# Mutations in a minibinder against a Haloarculaceae ester cyclase

The starting design is an 84-residue, three-helix minibinder modelled against an ester cyclase from Haloarculaceae, whose sequence here may represent a single domain. All structures and effects on binding are computational predictions, not measurements.

Target: MSRAERVRRVERVFEAFNDHDTDGIVAEMAPEGTFTDPFQDEPLAKAEFHEMCVGFFDVFPDARWERERVIGGEDSTVAVQATLYGTFEESLEHVPPTGESLALPTVSLFTMSDAGITTWRDYWDLATFKRQLGISFPAVLGHLPRMLRWKLRTL

Starting binder: SIDFEGFADMTDPELRVHFNAFADETRRQVDNYPPEFAERMLANLVRDLRDIIEEEPMTDELREVLRDLVRKLQAILNYVRRQL

Predicted complex (target, then binder):
Amino acid sequence: MSRAERVRRVERVFEAFNDHDTDGIVAEMAPEGTFTDPFQDEPLAKAEFHEMCVGFFDVFPDARWERERVIGGEDSTVAVQATLYGTFEESLEHVPPTGESLALPTVSLFTMSDAGITTWRDYWDLATFKRQLGISFPAVLGHLPRMLRWKLRTL
Amino acid sequence: SIDFEGFADMTDPELRVHFNAFADETRRQVDNYPPEFAERMLANLVRDLRDIIEEEPMTDELREVLRDLVRKLQAILNYVRRQL
């Protein structure tokens, strides 16, 4: 597989993401492909990653991942610098939505074989993610009462 | 810093742990902000939590957890008000 073909595969991933096409995203992964990000202690298998993507688009129904720079390596590697956008409109991991907006700088590193993406690792700052979503200090001071009432009334 | 990931699913003992850590973090951070801002945010938070304690049905354990949180936040609010 050429560098250009590897780059095009990764570009299709971002296109599928922006169409919220979860089947299209995982179709670019090899059967043994794994995903990792700052939320994961262990890599996710392809099926687990598919479920994570479904849940992500439920939480951020306007999610958009805008590529800024795509770098094809001489080996099997592709790197992507991008920004992830979304509005926190639905419950995330049972955290009530705050209505805050995400504009998260990311770097994604992909390795692949002829069968597809074999490793996919996202790098971004978890503290920034939580802060942008309004679930860390000081913004949480304003959101905590609503989050607590939501929990008491729905659970 | 305090993390409310999984907040909806936390049990009452887990909430006690997280709210104690939340109060501790609030105490550590409060001097990093203008005292007028900190006073406004804390006063609103304490008022809203007291309303929840009075108005919402909940377990006795959770009610005690929230009363403890309010006491800790009130102490921080009193400290901030002395700075005004």
């Amino acid at each position: 597989m050429s560098r250009a073909e590897r780059v095009r595969r990764v570009e299709r991933v971002f296109e599928a993401f922006n169409d919220h096409d979860t089947d299209g995203i995982v179709a670019e992964m090899a059967p043994e492909g794994t995903f990792t990000d700052p939320f994961q202690d262990e890599p996710l298998a392809k099926a687990e990653f598919h479920e994570m993507c479904v849940g992500f688009f439920d939480v951020f129904p306007d999610a958009r991942w805008e590529r800024e720079r795509v770098i094809g390596g001489e080996d099997s590697t592709v790197a992507v610098q991008a920004t992830l956008y979304g509005t926190f409109e639905e419950s995330l991991e049972h955290v009530p939505p705050t209505g805050e907006s995400l504009a998260l700088p990311t770097v994604s590193l992909f390795t692949m074989s002829d069968a597809g993406i074999t490793t996919w690792r996202d790098y971004w700052d978890l503290a920034t993610f939580k802060r942008q979503l309004g679930i860390s200090f000081p913004a949480v001071l304003g959101h905590l009462p609503r989050m607590l009432r939501w929990k008491l009334r729905t659970l | 810093s305090i993390d409310f990931e999984g907040f909806a699913d936390m049990t009452d003992p887990e909430l006690r742990v997280h709210f104690n850590a939340f109060a501790d973090e609030t105490r550590r951070q409060v001097d990093n902000y203008p005292p007028e801002f900190a006073e406004r945010m804390l006063a609103n938070l304490v008022r809203d939590l007291r309303d929840i304690i009075e108005e919402e049905p909940m377990t006795d354990e959770l009610r005690e957890v929230l009363r403890d949180l309010v006491r800790k936040l009130q102490a921080i609010l009193n400290y901030v008000r002395r700075q005004l």

The binder's helices cradle a hydrophobic stretch of the target, comprising F137, P138, L141, L144, P145 and L148. Binder E55 and E56 form salt bridges with target arginines at one end, while the binder's N-terminal loop reaches target H94, W150 and K151. All mutations are in the binder. Each mutant is built on and compared with the baseline, the best design so far.

## L45E+E55K

L45 rests against target L141, L144 and P145, and E55 pairs with target R149. The mutant is predicted to bind worse, so the starting design remains the baseline. Its placement is too uncertain to assign contacts. Burying a carboxylate and facing an arginine with a lysine are both plausible costs.

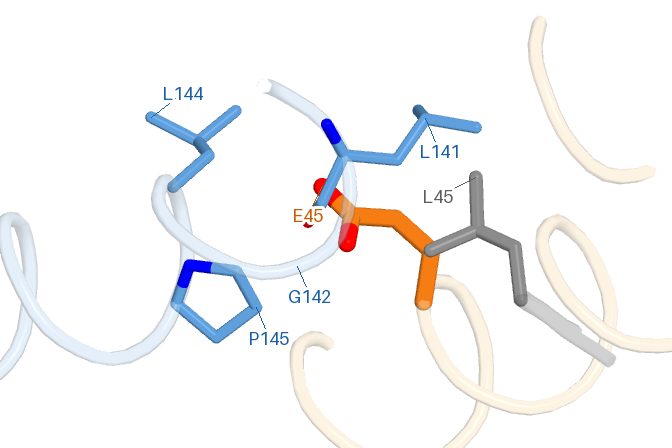
L45E near target L141, L144 and P145, with the old side chain gray, the new one orange and target residues blue. These views use one predicted model apiece and draw its polar contacts as dashes; only those that persist from model to model count as bonds in the text.

## A8I+A38M+M41A

A8 hydrogen-bonds through its backbone to target H94 and K151 and touches W150. A38 has no steady partner, and M41 meets target L141. Together the mutations are predicted to boost binding greatly, and they enter the baseline. I8 keeps those contacts and adds packing against target H94, M38 reaches target F137, and A41 only grazes L141. Added hydrophobic coverage probably helps, although no single mutation can be credited.

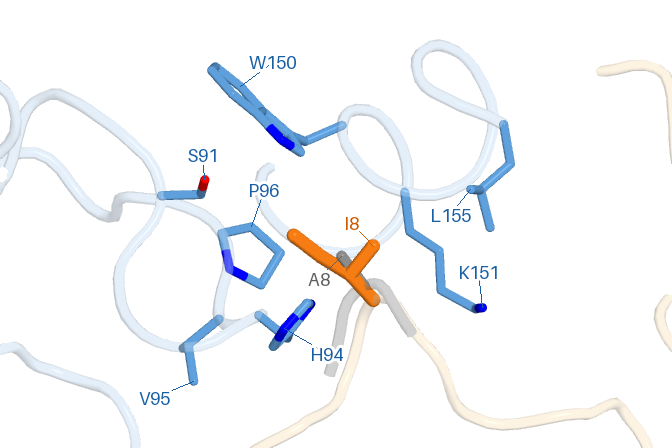
A8I among target H94, V95, P96, W150 and K151.

## L42I+L69W

L42 and L69 make only glancing contact with target L141 and L144, respectively. Predicted binding is essentially unchanged, and the baseline stays. I42 remains peripheral and W69 settles against target L144, but binder F19 loses L144, L45 loses L141, and D3 loses a salt bridge to target K130. The gain and losses may cancel.

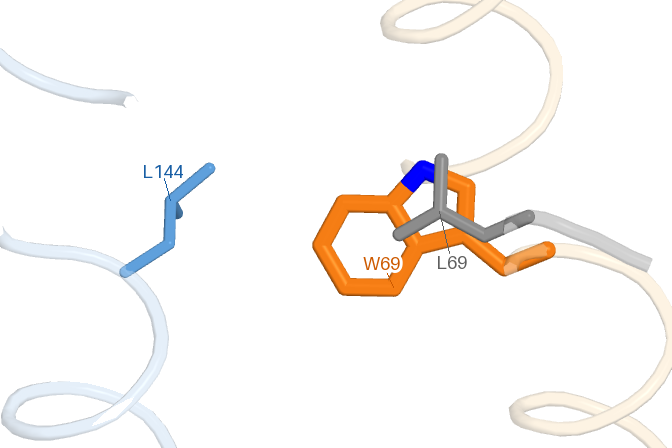
L69W beside target L144.

## G6N+D9V

In the binder's N-terminal loop, G6 skims target E93, H94 and V95, while D9 lies against H94 and hydrogen-bonds to it. This mutant is predicted to bind far better and becomes the baseline. N6 brushes H94, V9 leans on it without the hydrogen bond, and binder D3 loses its salt bridge to target K130. Valine may be cheaper than aspartate to shield from water, and replacing glycine may restrain the loop. Their contributions are not separated.

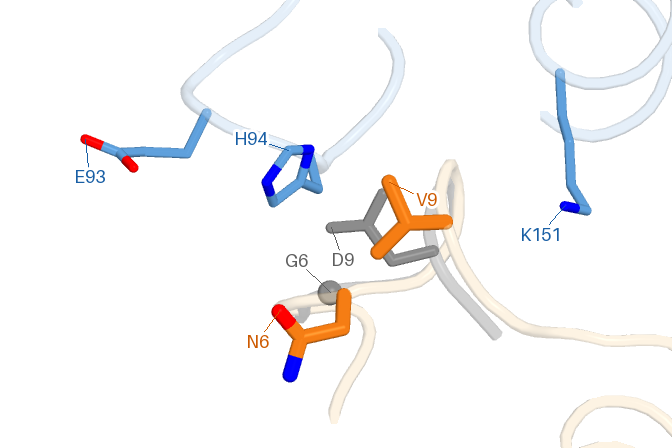
D9V and G6N with target E93, H94 and K151.

## E5F+I8Y

E5 lies loosely by target H94 and V95. I8 contacts target H94, V95, P96 and W150, with backbone hydrogen bonds to H94 and K151. The pair is predicted to diminish binding sharply and is dropped. Y8 retains only W150 and K151. In the altered pose, F5 meets target F39 and binder M58 meets target L152. Tyrosine may be too bulky beside H94, or F5 may draw the loop away.

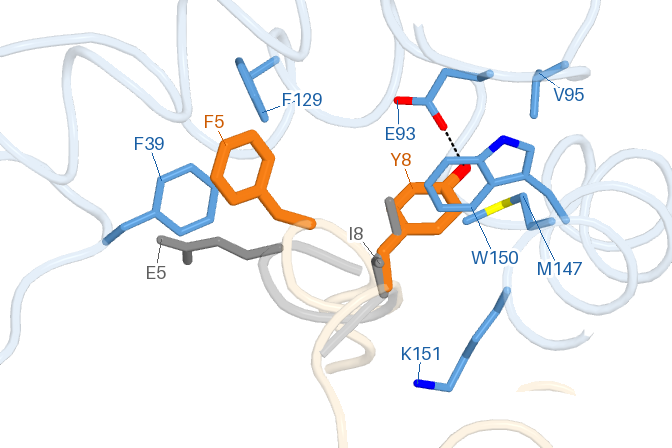
I8Y and E5F with target F39, V95, W150 and K151, the old binder overlaid on the new pose.

## I52K+L66Q

I52 on helix 2 covers target P145, L148 and R149, and L66 on helix 3 also meets L148. The mutant is predicted to bind far worse, leaving the baseline in place. Both new side chains make only marginal contact. Despite some new contacts elsewhere, binder F4 loses target L144 and M147, and F7 loses its backbone hydrogen bond to target H94. Polar residues probably make a poor cover for L148.

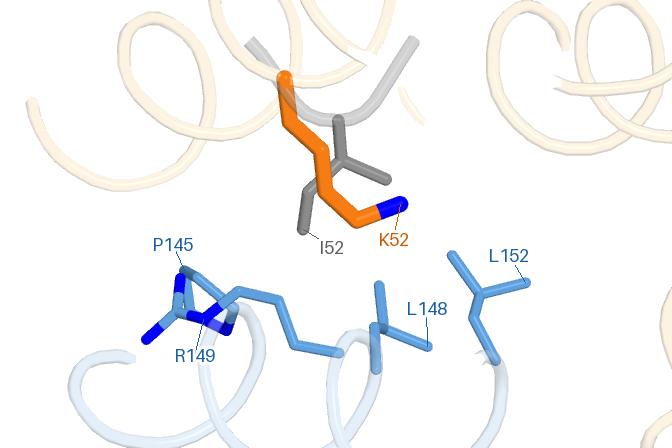
I52K near target P145, L148, R149 and L152.

## L15F+L45A

L15 on helix 1 lies along target K151, and L45 on helix 2 sits among target L141, L144 and P145. These mutations are predicted to diminish binding greatly and are not kept. F15 has no stable partner, and A45 scarcely reaches L141 and P145. The binder's loop also shifts, with F7 losing target H94, P96 and M147 as I8 and M10 settle against K151. Alanine probably leaves a central gap, though F15 may share the blame.

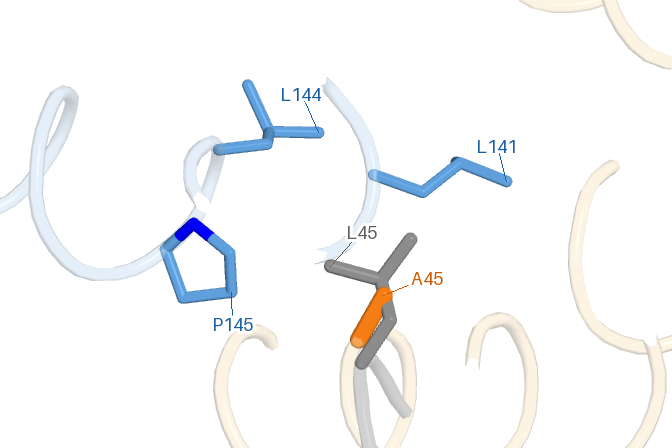
L45A opposite target L141, L144 and P145.

## Q29E

Q29 on helix 1 rests against target F137. With glutamate here, the binder is predicted to bind worse, so glutamine stays. E29 still touches F137, and contacts alone do not explain the result. The two side chains are nearly the same shape, which suggests a cost for holding a negative charge against an aromatic ring.

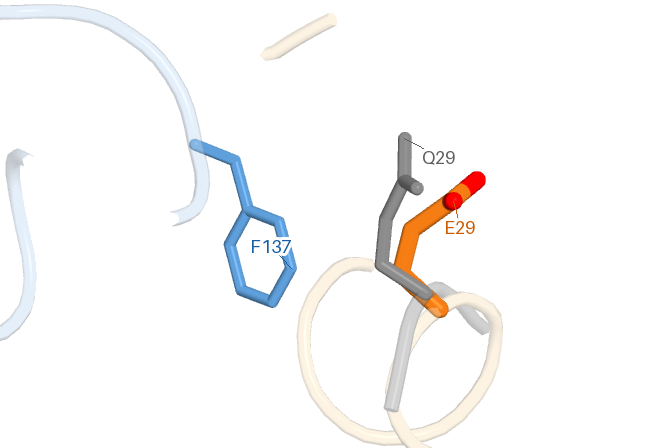
Q29E beside target F137.

## V9E+V17D+L69F

V9 touches target H94, whereas V17 and L69 have no consistent target contact in this baseline. The combination is predicted to diminish binding and is set aside. E9 still meets H94, D17 stays off the interface, and F69 reaches target L144. Binder F7 loses L144, while F4 gains target V95. Returning an acid to position 9 may undo part of the earlier gain, but aspartate could also destabilize helix 1.

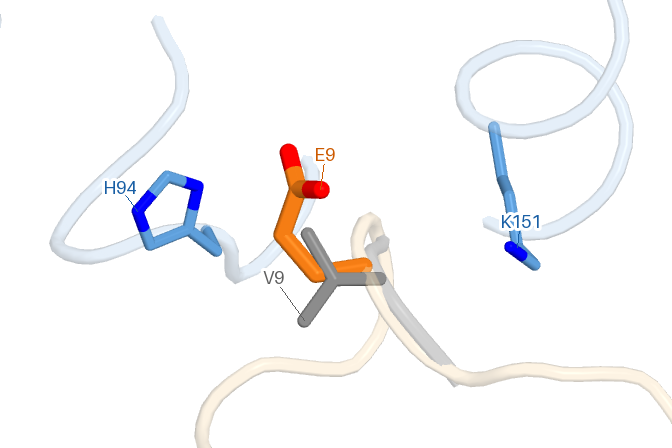
V9E with target H94 and K151.

## F37M+E55D

At opposite ends of helix 2, F37 lies against target P138 and E55 forms a salt bridge with target R149. The mutant is predicted to bind worse, and the baseline holds. Neither replacement keeps a steady contact. Methionine lacks the flat face that suits a proline ring, and aspartate, one carbon shorter than glutamate, probably falls short of the arginine.

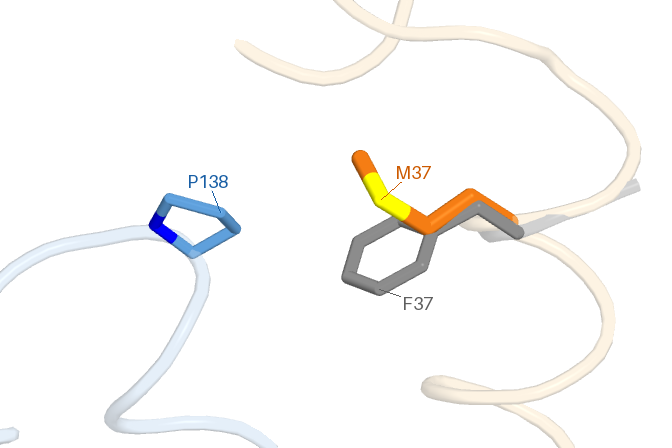
F37M near target P138.

## F4V+Q29W+I52D

F4 contacts target V140, L144 and M147, Q29 meets target F137, and I52 covers target P145, L148 and R149. Changing all three is predicted to diminish binding, and none is retained. V4 touches target I135 and M147, and W29 stays on F137. D52 gains a salt bridge to R149 as binder E55 loses its own, and it no longer covers P145 or L148. Binder M38 and A41 also leave target L141. The exchanged salt bridge seems not to repay the lost hydrophobic contact.

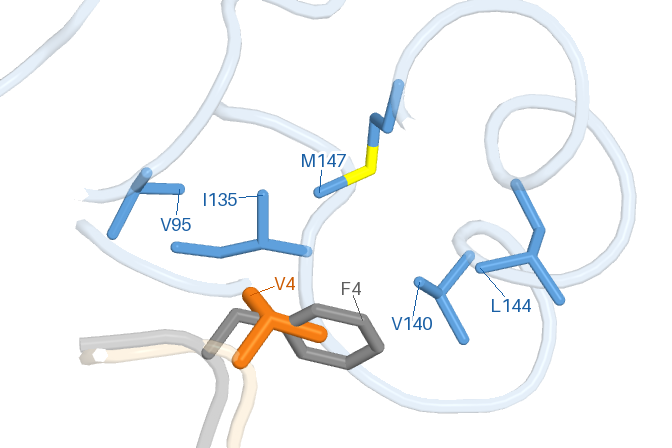
F4V among target I135, V140, L144 and M147.

## M38I+E56W

M38 spans target F137 and L141. E56, just past helix 2, pairs with target R149 and R153 and touches L152. The resulting binder is predicted to bind worse and is discarded. I38 reaches only F137. W56 lies against all three of the glutamate's partners but cannot form salt bridges, and binder E55 loses its bridge too. Bulk is probably a poor substitute for complementary charge here, though the lost L141 contact may also matter.

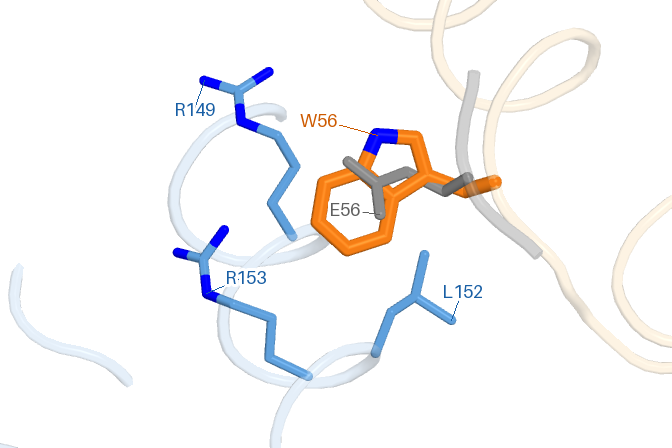
E56W with target R149, L152 and R153.

## E5K+L49V+E56Q

E5 skims target H94 and V95, L49 grazes target L148, and E56 bridges target R149 and R153 while touching L152. This set is predicted to diminish binding severely, so the baseline is unchanged. K5 has no steady contact, V49 closes on L148, and Q56 keeps only L152. Binder F7 and M38 lose target L144 and L141, respectively. The missing salt bridges again suggest that position 56 needs its charge, although that mutation is not isolated.

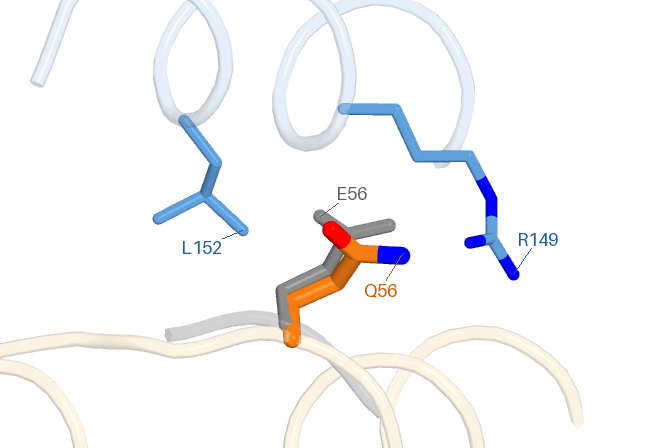
E56Q near target R149 and L152, with the old binder superimposed on the new pose.

## H18F

H18 on helix 1 makes no sustained contact with the target. The mutation is predicted to boost binding and joins the baseline. F18 does not engage the target either, while binder F4 gains target V95 and F7 loses target L144. These shifts offer no clear explanation. Phenylalanine may act indirectly, by improving the binder's internal packing.

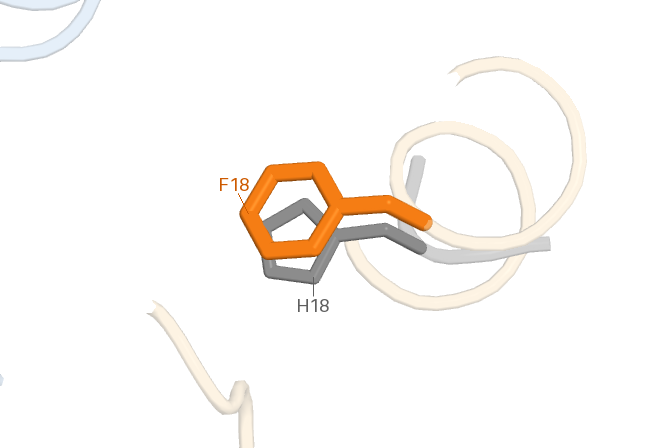
H18F, with no target residue near enough to be drawn.

## E5N+N6V+Y33M

E5 and N6 lightly touch target H94, with E5 also near V95. Y33, between the first two helices, covers target F137 and P138. The mutant is predicted to bind far worse and is not carried forward. N5 and V6 remain peripheral, M33 keeps only P138, and binder A41 loses target L141. These modest changes do not readily explain so large an effect, and altered loop geometry is one possibility.

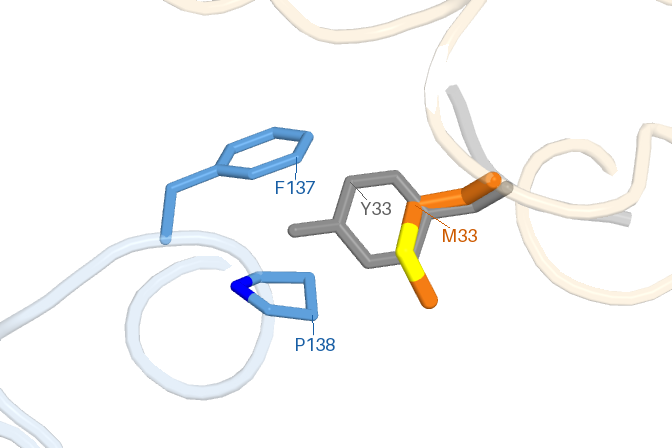
Y33M beside target F137 and P138.

## E5G

E5 sits at the fringe of target H94 and V95. Removing its side chain leaves predicted binding about the same, and the baseline keeps glutamate. G5 stays just as loosely associated, and binder F4 loses target V95. The glutamate side chain therefore appears to contribute little.

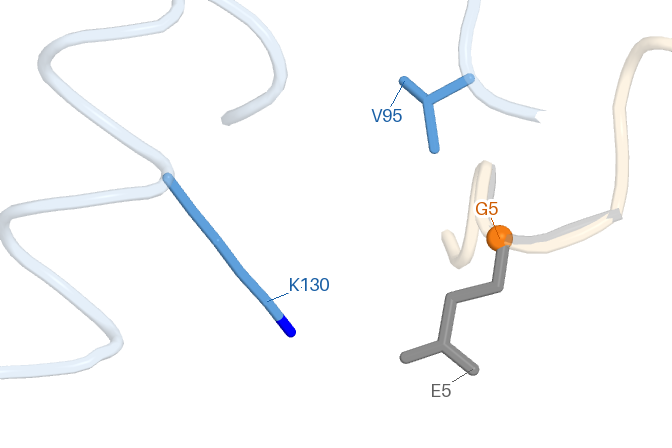
E5G with target V95 and K130.

## T26I+Y33S+L69Y

T26 touches target F137, Y33 covers F137 and P138, and L69 grazes target L144. The mutant is predicted to bind about as well as the baseline, which is retained. I26 shifts to target L141 as binder L45 loses it, S33 largely withdraws, and Y69 meets L144. The new contacts may offset the losses, or the ring at position 33 may be dispensable.

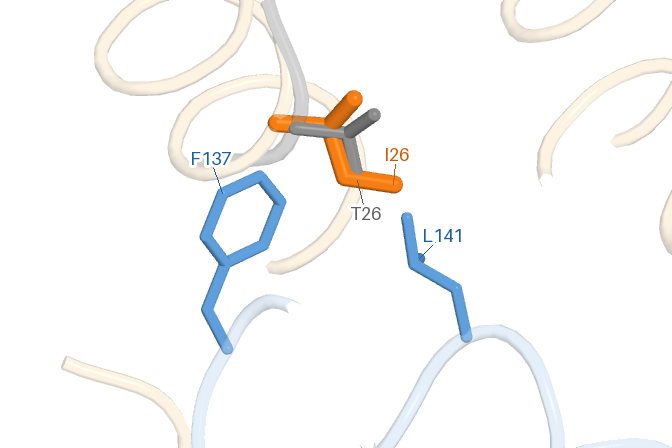
T26I near target F137 and L141.

## I8L

I8 contacts target H94, P96, W150 and L155, and its backbone hydrogen-bonds to H94 and K151. Leucine is predicted to make little difference to binding, so isoleucine stays. L8 preserves both hydrogen bonds and trades packing against L155 for K151, while binder M58 gains target L152. Either aliphatic isomer appears to fit.

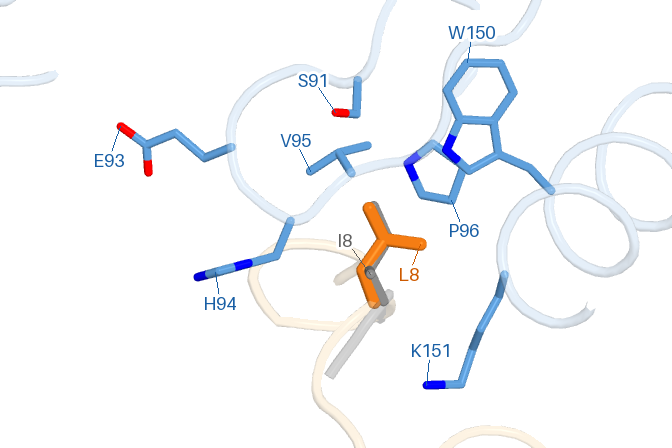
I8L among target H94, P96, W150 and K151.

## The final design and what the target favors

The best design overall is G6N+A8I+D9V+H18F+A38M+M41A. It is predicted to bind far better than the start, and its interface is modelled with confidence.

Final binder: SIDFENFIVMTDPELRVFFNAFADETRRQVDNYPPEFMERALANLVRDLRDIIEEEPMTDELREVLRDLVRKLQAILNYVRRQL

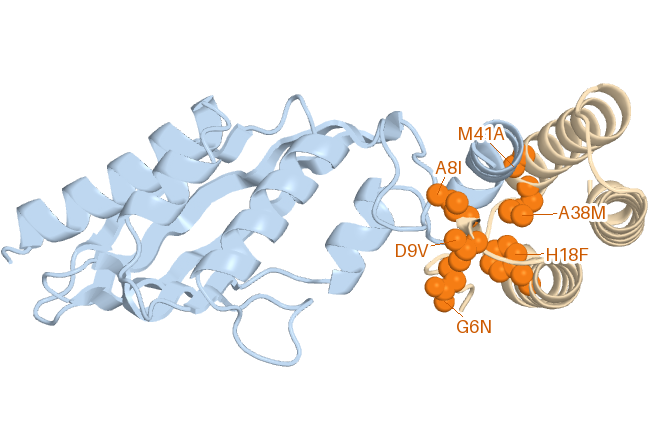
The final complex, with the target pale blue, the binder pale orange and side chains that differ from the start as orange spheres.

The predictions favor a continuous hydrophobic cover for the target's helix. Binder F4, F19, F22, L45, I52 and L66 supply much of it, around target L141, L144, P145 and L148. Mutants with a small or charged residue at 45, or a charged one at 52, all fare worse, although each carries other mutations. Nearby, binder F37 and M38 cover target P138 and F137, and neutral glutamine is preferred to glutamate at 29.

In the binder's N-terminal loop, the predictions favor backbone hydrogen bonds to target H94 and K151, with isoleucine or leucine at 8 and valine rather than an acid at 9. Opposite target R149 and R153, they favor glutamates at binder positions 55 and 56, which offer both charge and reach. Phenylalanine at 18 helps without touching the target.

Aromatic residues at binder position 69 add contact with no evident predicted benefit. The changes to avoid are those that put charge into the hydrophobic center, remove the acids facing the arginines, or pull the binder's loop away from target H94.